# Single edits to a minibinder against a Caenorhabditis YccV-like domain-containing protein

Target sequence, possibly one domain of the protein: MTPSPRKATDEEAAESKDMEAEMSSEATGAYGMGQYTRQRAPEVQFRVGDVVLHEKYEIRGVIIGWDPHAMAPEDRLKEARKENEHLSTQPNYAILIDTRDRLTPQMSYVVQESLVLDKGTIWHPLLEKFFDGYDEDRQKYVMRPVYKKWYPDD

Starting binder sequence: RNRDGFTEEQIKQLLEQAREIPSPHVRLMMIEVLEEMAKSISSEELKREVEEVKEETKRYLANQ

This is the structural model for those sequences.
């Protein structure tokens, strides 16, 4: 009995979100506000402010945060690991999705392997809440200083 | 108050998206943004909803 292949469409822009929800785990070591800082980890390829393209759904977004590992309940991780154990160990990224790709302002939480760097600006009404502007030379958004407490080395 | 460019309904929708973020770390960061945005809205119900999600997230993090 072979399950039907899933249709890859704009609705599948949240496919990584489903995997993230299934691979989500409780945050470790969170004790008060000082536990919210994310130091760079070697496996994390992208930075807050990077513009990225989701290769499968061809949607663009800007990264506002990340975790070095999937954050999913253990039972969800077991199911995901049956098909690709590598997915549960990848960094995951929160991205603001360009409103030209999604009419309603949206955010998604996606695995690293789905993303590649892209160029150009993003349209999203939350941009000014996270970033001071776009740096053309670096092709990335500049994080507001008030939010550097979360990602001090990005 | 609505001159910040966001309606109460838009903020509520973003709050519901934040609740679905698997990472409590990333979720709390987003909630702090939404809390700041809610200050410019004259809805006490919205402010209470944001605070409730914030406390839920903090409680989850504290139970490590």
């Amino acid at each position: 009995m072979t399950p039907s292949p899933r249709k890859a469409t704009d609705e599948e822009a949240a496919e990584s979100k489903d995997m993230e929800a299934e691979m989500s785990s409780e945050a470790t070591g969170a004790y008060g506000m000082g536990q919210y800082t994310r130091q760079r980890a070697p496996e994390v390829q992208f930075r807050v402010g990077d513009v990225v393209l989701h290769e499968k759904y061809e949607i663009r977004g800007v990264i506002i945060g990340w975790d070095p590992h999937a954050m999913a309940p253990e039972d969800r991780l077991k199911e995901a690991r049956k098909e690709n154990e590598h997915l549960s160990t990848q960094p995951n990224y929160a991205i603001l999705i360009d409103t030209r790709d999604r009419l309603t302002p949206q955010m998604s939480y996606v695995v690293q392997e789905s993303l590649v760097l892209d160029k150009g600006t993003i349209w999203h009404p939350l941009l000014e809440k996270f970033f001071d502007g776009y740096d053309e030379d670096r092709q990335k958004y500049v994080m507001r200083p008030v939010y550097k407490k979360w990602y001090p080395d990005d | 108050r609505n001159r910040d460019g966001f309606t109460e309904e838009q903020i509520k929708q973003l709050l519901e998206q934040a609740r679905e973020i698997p990472s409590p770390h990333v979720r709390l960061m987003m909630i702090e943004v939404l809390e700041e945005m809610a200050k410019s809205i004259s809805s006490e119900e919205l402010k209470r909803e944001v605070e409730e999600v914030k406390e839920e997230t903090k409680r989850y993090l504290a139970n490590q």

The target is a YccV-like domain-containing protein from Caenorhabditis. Its site combines strand residues (I64, D67, M107, Y109), loop residues (Y36, R38, M71, P105, P125, L126) and helical residues (K129, F130, Y147, K149, W150). The 64-residue binder meets this surface mainly through helix 2 and the loop before it, with further contacts from helices 1 and 3 and the N-terminal loop.

All structures and outcomes here come from computation, and none is measured. Each trial applies an edit to the current lead, initially the starting design, and is judged against it.

## Trial 1: H25D

H25D, early in binder helix 2, is predicted to weaken binding. The histidine hydrogen bonds to the backbone of target Y36 and rests against Y36, R38 and W150. Aspartate forms a salt bridge with R38 but gives up the other partners. The binder shifts, separating its L28 from target W150 and its E32 from target K149. A charge pair apparently cannot replace the ring's fit among aromatic neighbours.

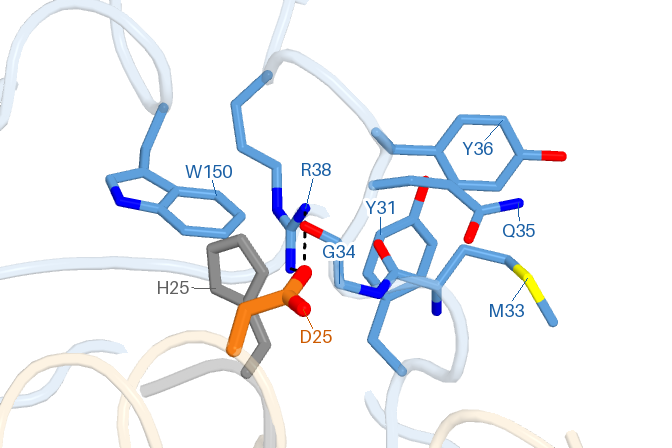
H25D near target Y36, R38 and W150, with the old side chain in gray, the new one in orange and target residues in blue. Only one of the repeated predictions is pictured each time, with dashes for its possible hydrogen bonds; the discussion ignores those that don't recur across predictions.

## Trial 2: V26A

With V26A in helix 2, the modelled interface deteriorates. Valine only grazes target W66, D67, A94, Y109 and Y151, and alanine keeps just the light contact with A94. The binder moves, and its V33 leaves target Y147. The valine probably fills space that helps seat the helix, even without close packing.

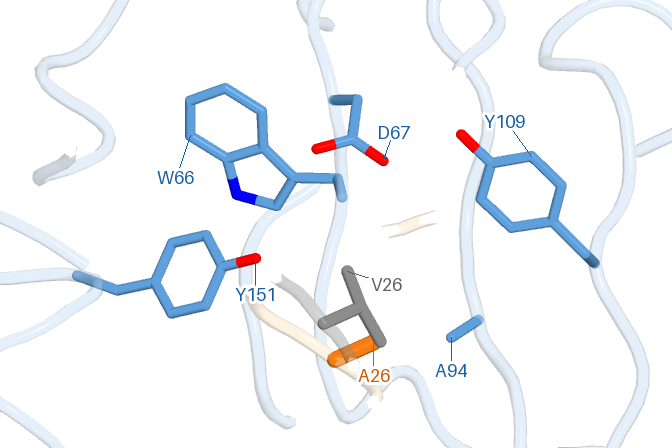
V26A with target W66, D67, A94, Y109 and Y151.

## Trial 3: E32N

The helix 2 edit E32N leaves predicted binding about the same. Glutamate forms a salt bridge with target K149 and lies against W150, whereas asparagine finds no steady partner and the pose changes. The salt bridge therefore seems dispensable, perhaps because water competes well for both charges.

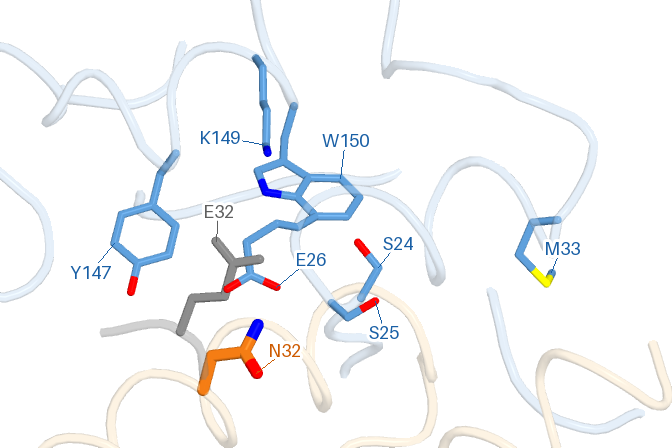
E32N with target residues including Y147, K149 and W150.

## Trial 4: M30I

M30I, in helix 2, is predicted to strengthen binding. Methionine contacts target L126 and F130, while isoleucine sits against the strand residues I64 and M107. Binder V26 also gains contact with target W66, although binder I21 loses M107. A compact, branched side chain may fit this hydrophobic surface better and has less flexibility to lose on binding. The M30I design becomes the current lead.

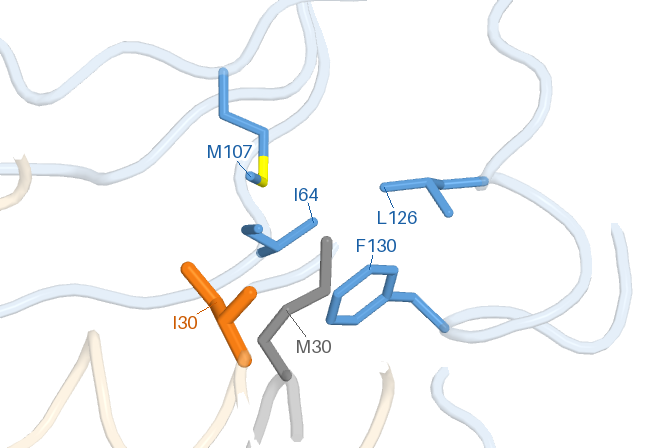
M30I among target I64, M107, L126 and F130.

## Trial 5: F6Y

F6Y, in the binder's N-terminal loop, makes no appreciable difference to the modelled interface. Phenylalanine rests on target P125, L126 and K129. Tyrosine keeps P125 and L126 and hydrogen bonds to their backbone, but loses K129, and binder P24 parts from target M71. The new bonds may only offset these losses and the cost of taking a hydroxyl out of water.

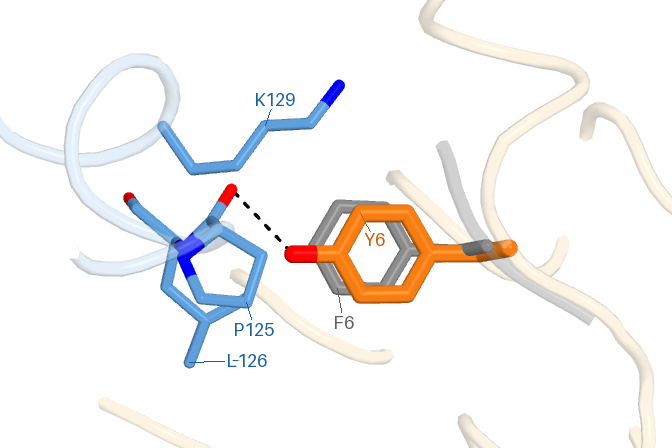
F6Y beside target P125, L126 and K129.

## Trial 6: E32M

Predicted binding holds steady with E32M in helix 2. Methionine exchanges glutamate's contacts with target K149 and W150 for packing against target E22, M23 and E26. Target E22 also gains a salt bridge with binder K54 but comes near the like charge of binder E35. The gains and losses appear to cancel.

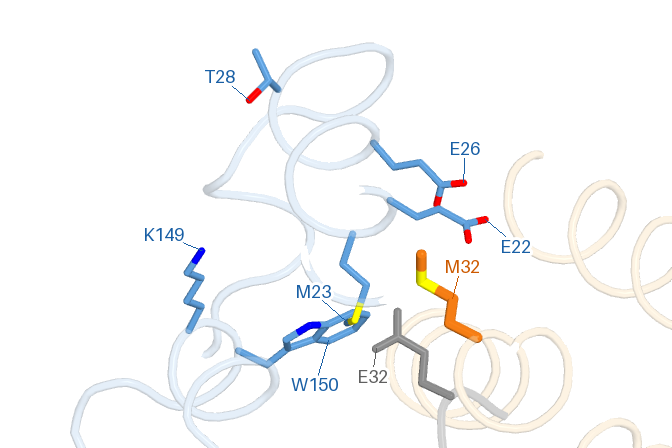
E32M with target E22, M23, E26, K149 and W150.

## Trial 7: M29R

The design carrying M29R in helix 2 is expected to bind about as well as the current lead. Methionine lies among target I64, W150 and Y151, and arginine retains only W150. Binder P24, H25 and L28 also lose contacts with target M71, W150 and Y36, respectively. The contacts do not explain why these losses are tolerated.

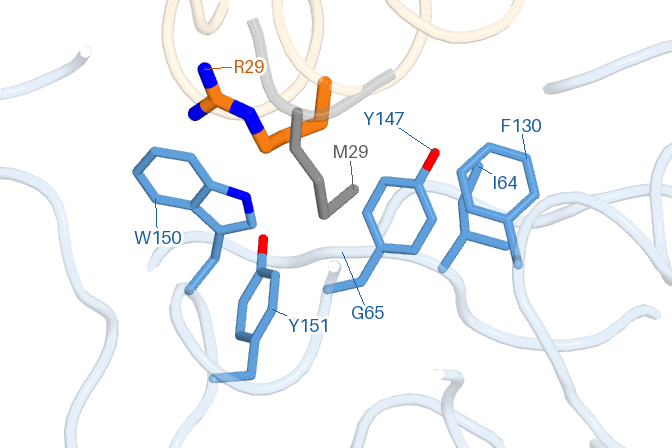
M29R with target residues including I64, W150 and Y151.

## Trial 8: E32L

E32L, in helix 2, is neutral for predicted binding. Like methionine, leucine leaves target K149 and W150 and settles against target E22, M23 and E26. Hydrophobic contact with this largely acidic stretch seems to be worth about as much as the glutamate interactions it replaces.

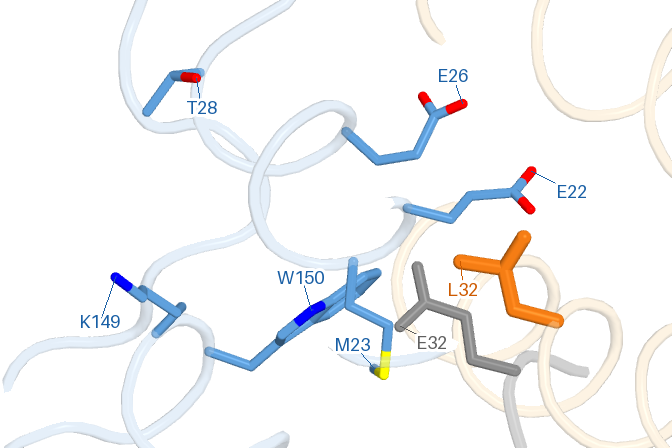
E32L with target E22, M23, E26, K149 and W150.

## Trial 9: M37L

With M37L, later in helix 2, the modelled interface neither improves nor deteriorates. Methionine lies against target L126 and K129, which the shorter leucine only brushes. The binder shifts, with its P22 losing target A72 and its L28 losing target Y36. Close packing at position 37 thus appears to be optional.

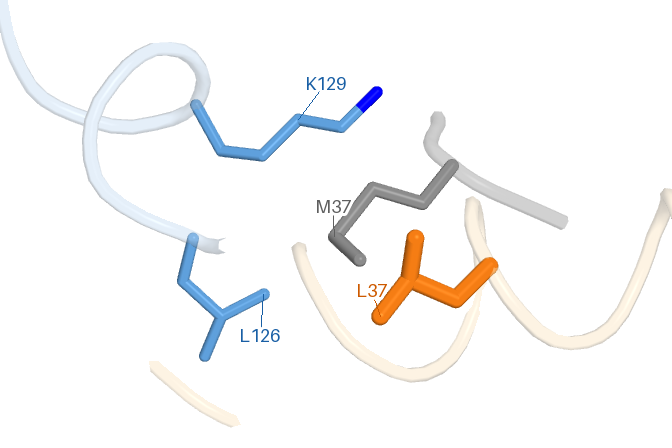
M37L beside target L126 and K129.

## Trial 10: V33Y

V33Y, in helix 2, gives a design that is expected to be a weaker binder. Tyrosine keeps valine's contacts with target K129 and F130 and also reaches V146. However, the binder is displaced and its E32 loses the salt bridge to target K149. Since other trials tolerate losing that bridge, the likelier cause is a ring too bulky for the space under the helix.

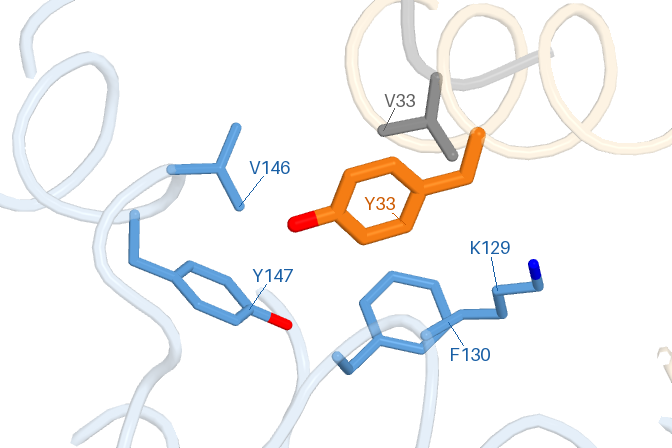
V33Y with target K129, F130, V146 and Y147.

## Trial 11: R27S

With R27S in helix 2, the modelled interface improves. The arginine holds its positive charge close to target R76, whereas serine has no steady target contact. In the adjusted pose, binder Q17 gains packing against target M107 and binder P24 loses M71. Relief of charge repulsion is the plausible cause, which suggests that a residue can help without making a contact of its own. The current lead is now M30I+R27S.

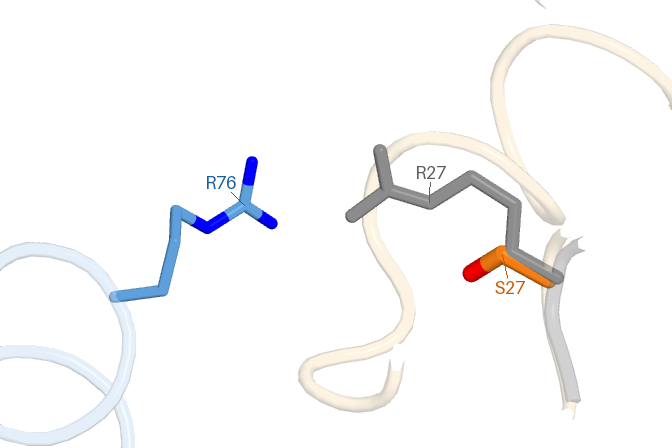
R27S near target R76.

## Trial 12: N63F

N63F, at the end of helix 3, has essentially no effect on predicted binding. Neither asparagine nor phenylalanine holds a lasting contact with the target. An aromatic ring presumably adds little unless there is a surface to bury it against.

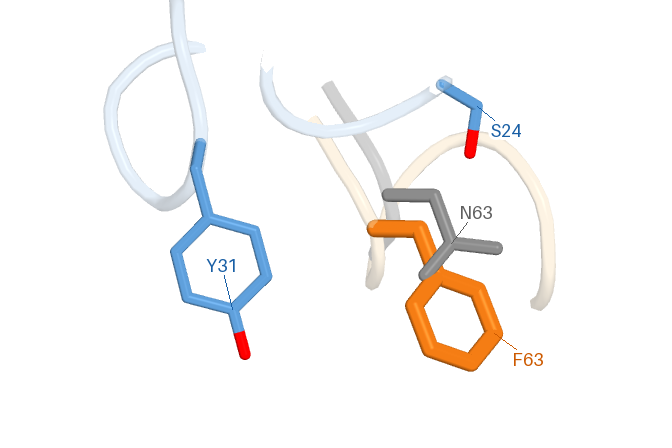
N63F with target S24 and Y31, the old binder superimposed on the new pose.

## Trial 13: A18M

The helix 1 edit A18M is predicted to weaken binding. Alanine lightly touches target M107, yet the longer methionine makes no stable target contact. The binder repositions, so that its Q17 no longer packs against M107 while its M29 reaches target Y147. There may be too little room here for a large side chain without disturbing helix 1.

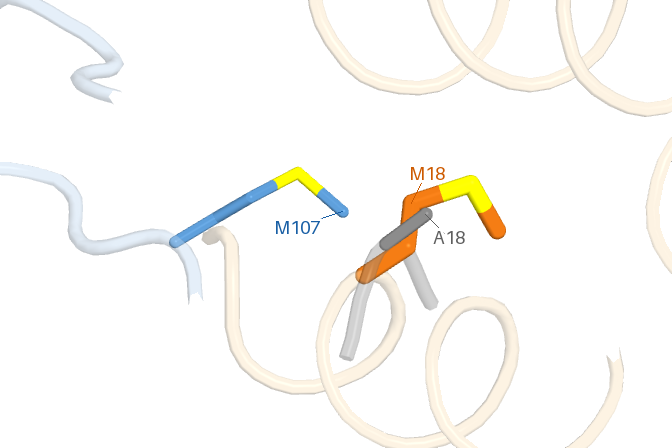
A18M beside target M107.

## Trial 14: S23N

After S23N, in the loop leading into helix 2, the modelled interface deteriorates. Both side chains hydrogen bond to target D67, but asparagine lies against D67 and M71 where serine lies against Y109. The pose shifts: binder M29 trades target I64 for Y147, binder E32 loses W150, and binder L14 gains M107. Serine's shorter reach probably lets the hydrogen bond form with the helix better seated.

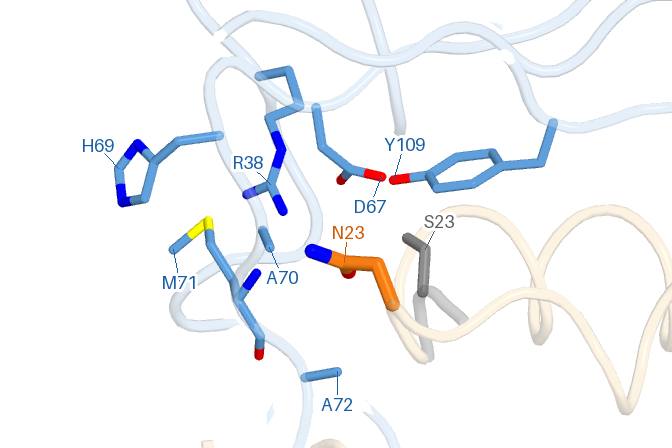
S23N with target residues including D67, M71 and Y109.

## Trial 15: E32R

With E32R in helix 2, the design is expected to be a weaker binder. Arginine leaves target K149 and W150, contacts target E22 and M23, and forms salt bridges with E22 and E26. As the binder moves, its M29 meets target Y147, its E36 meets M19, and its K58 pairs with E26.

These added contacts do not explain the result. Because uncharged replacements are tolerated, one possibility is that a positive charge, disfavored near target K149 and attracted to the acidic stretch, draws the binder into a poorer pose.

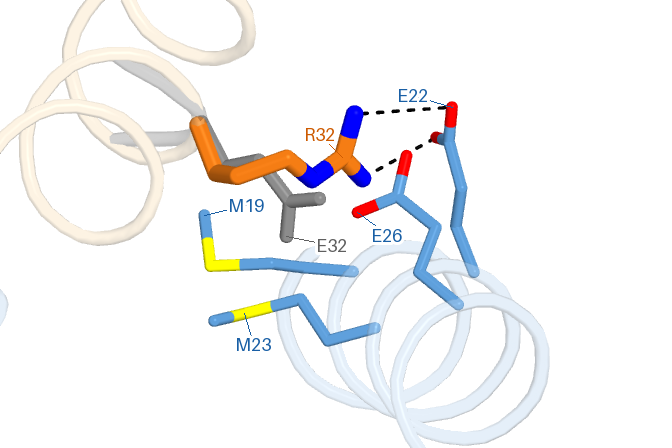
E32R with target M19, E22, M23 and E26, the old binder superimposed on the new pose.

## Trial 16: L14Y

L14Y, in helix 1, is predicted to strengthen binding. Leucine reaches only target L126, while tyrosine spans P105, M107, H124 and L126. The pose adjusts, and binder Q17 gives up its packing against M107. The broad ring appears to fill a space between two target segments that leucine leaves open. The edit is carried forward, making M30I+R27S+L14Y the current lead.

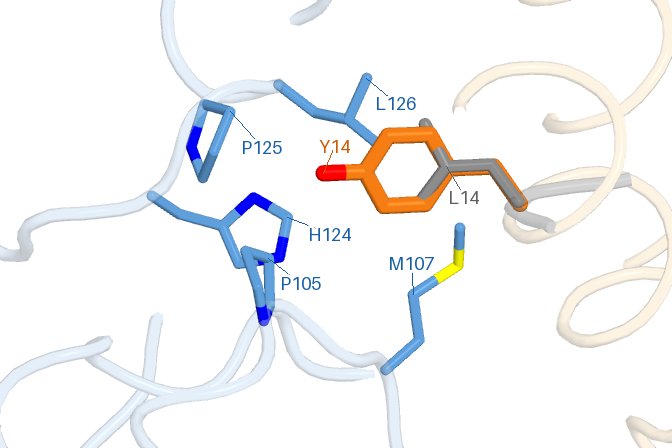
L14Y among target P105, M107, H124, P125 and L126.

## Trial 17: E32D

E32D, in helix 2, leaves expected binding much as it is. The shorter aspartate preserves the salt bridge with target K149 but no longer rests on W150. This agrees with the asparagine, methionine and leucine variants, which also lose that packing at no evident cost.

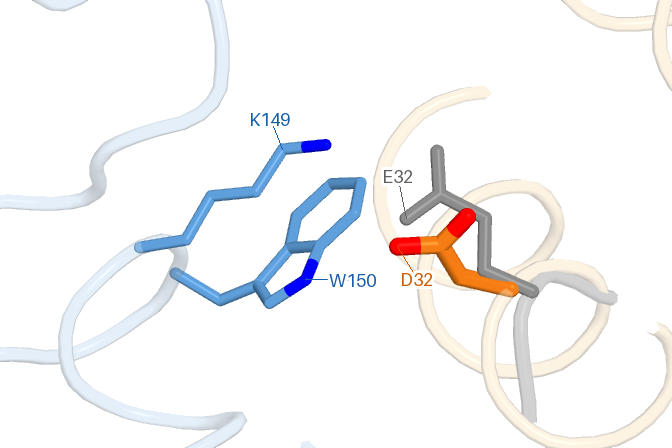
E32D beside target K149 and W150.

## Trial 18: R19K

The helix 1 edit R19K brings no clear change in predicted binding. Both residues hydrogen bond to target R76 through the binder's backbone. That bond does not use the side chain, which probably explains why one long, positive residue can stand in for another.

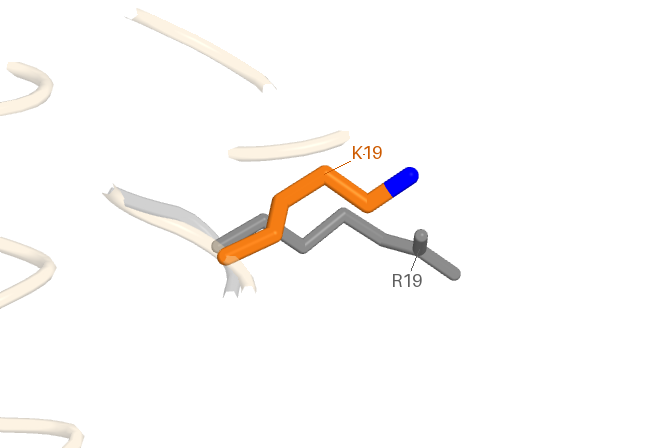
R19K with the old binder superimposed on the new pose and no target residue near enough to be drawn.

## Trial 19: N63Y

With N63Y in helix 3, predicted binding stays level with that of the current lead. Tyrosine, like asparagine and phenylalanine, finds no steady partner on the target. A hydrogen bond appears elsewhere, between binder H25 and target Y151, without evident benefit, and the edit is not kept.

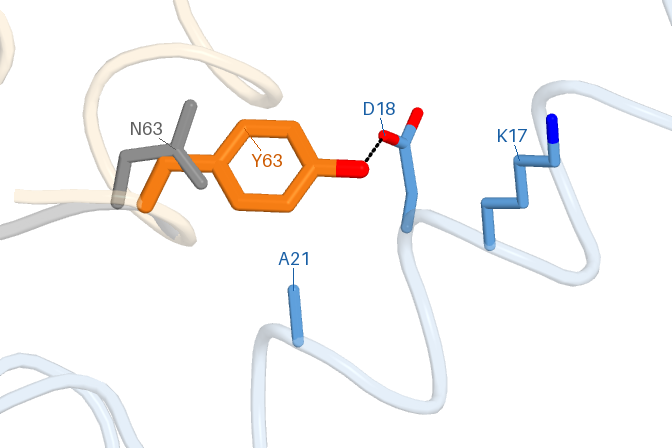
N63Y with target K17, D18 and A21, the old binder superimposed on the new pose.

## The final design

The best design overall is M30I+R27S+L14Y. It is expected to be a far stronger binder than the starting design, and its interface is predicted with confidence.

Final binder sequence: RNRDGFTEEQIKQYLEQAREIPSPHVSLMIIEVLEEMAKSISSEELKREVEEVKEETKRYLANQ

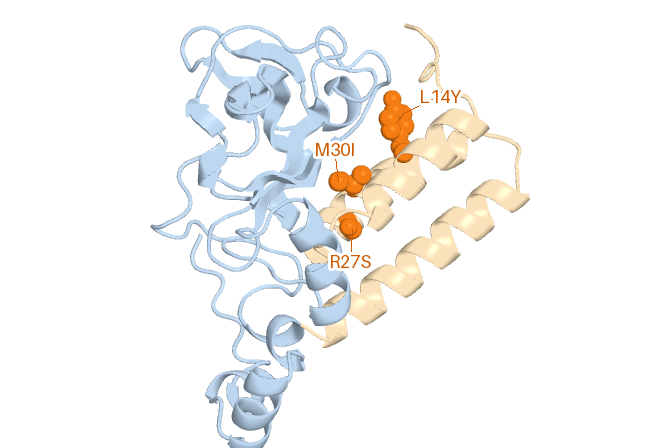
The whole final complex, with the target in pale blue, the binder in pale orange and the side chains that differ from the start as orange spheres.

## What the predictions favor against this target

The predictions favor a helix that presents compact hydrophobic side chains to the target's strands and neighbouring helix. Binder V26 meets target W66, binder I30 meets I64, M107 and F130, and binder V33 meets K129 and F130. Rings are favored on either side: histidine at binder position 25, against target Y36, R38, W150 and Y151, and tyrosine at position 14, between target P105, M107, H124 and L126. Serine suits position 23, where it hydrogen bonds to target D67, and position 27, where it avoids a like charge near target R76.

Other binder positions look more permissive. Position 32 accepts the acidic and uncharged residues tried, and positions 6, 19 and 37 accept conservative changes. Position 29 tolerates arginine despite its hydrophobic contacts, and aromatic residues at position 63 add nothing evident.

The predictions argue against arginine at binder positions 27 and 32, aspartate at 25, shrinking V26, and the larger side chains tried at 18, 23 and 33. Several of these edits create new contacts, but the models appear to favor a well-seated helix 2 over contacts gained by displacing it.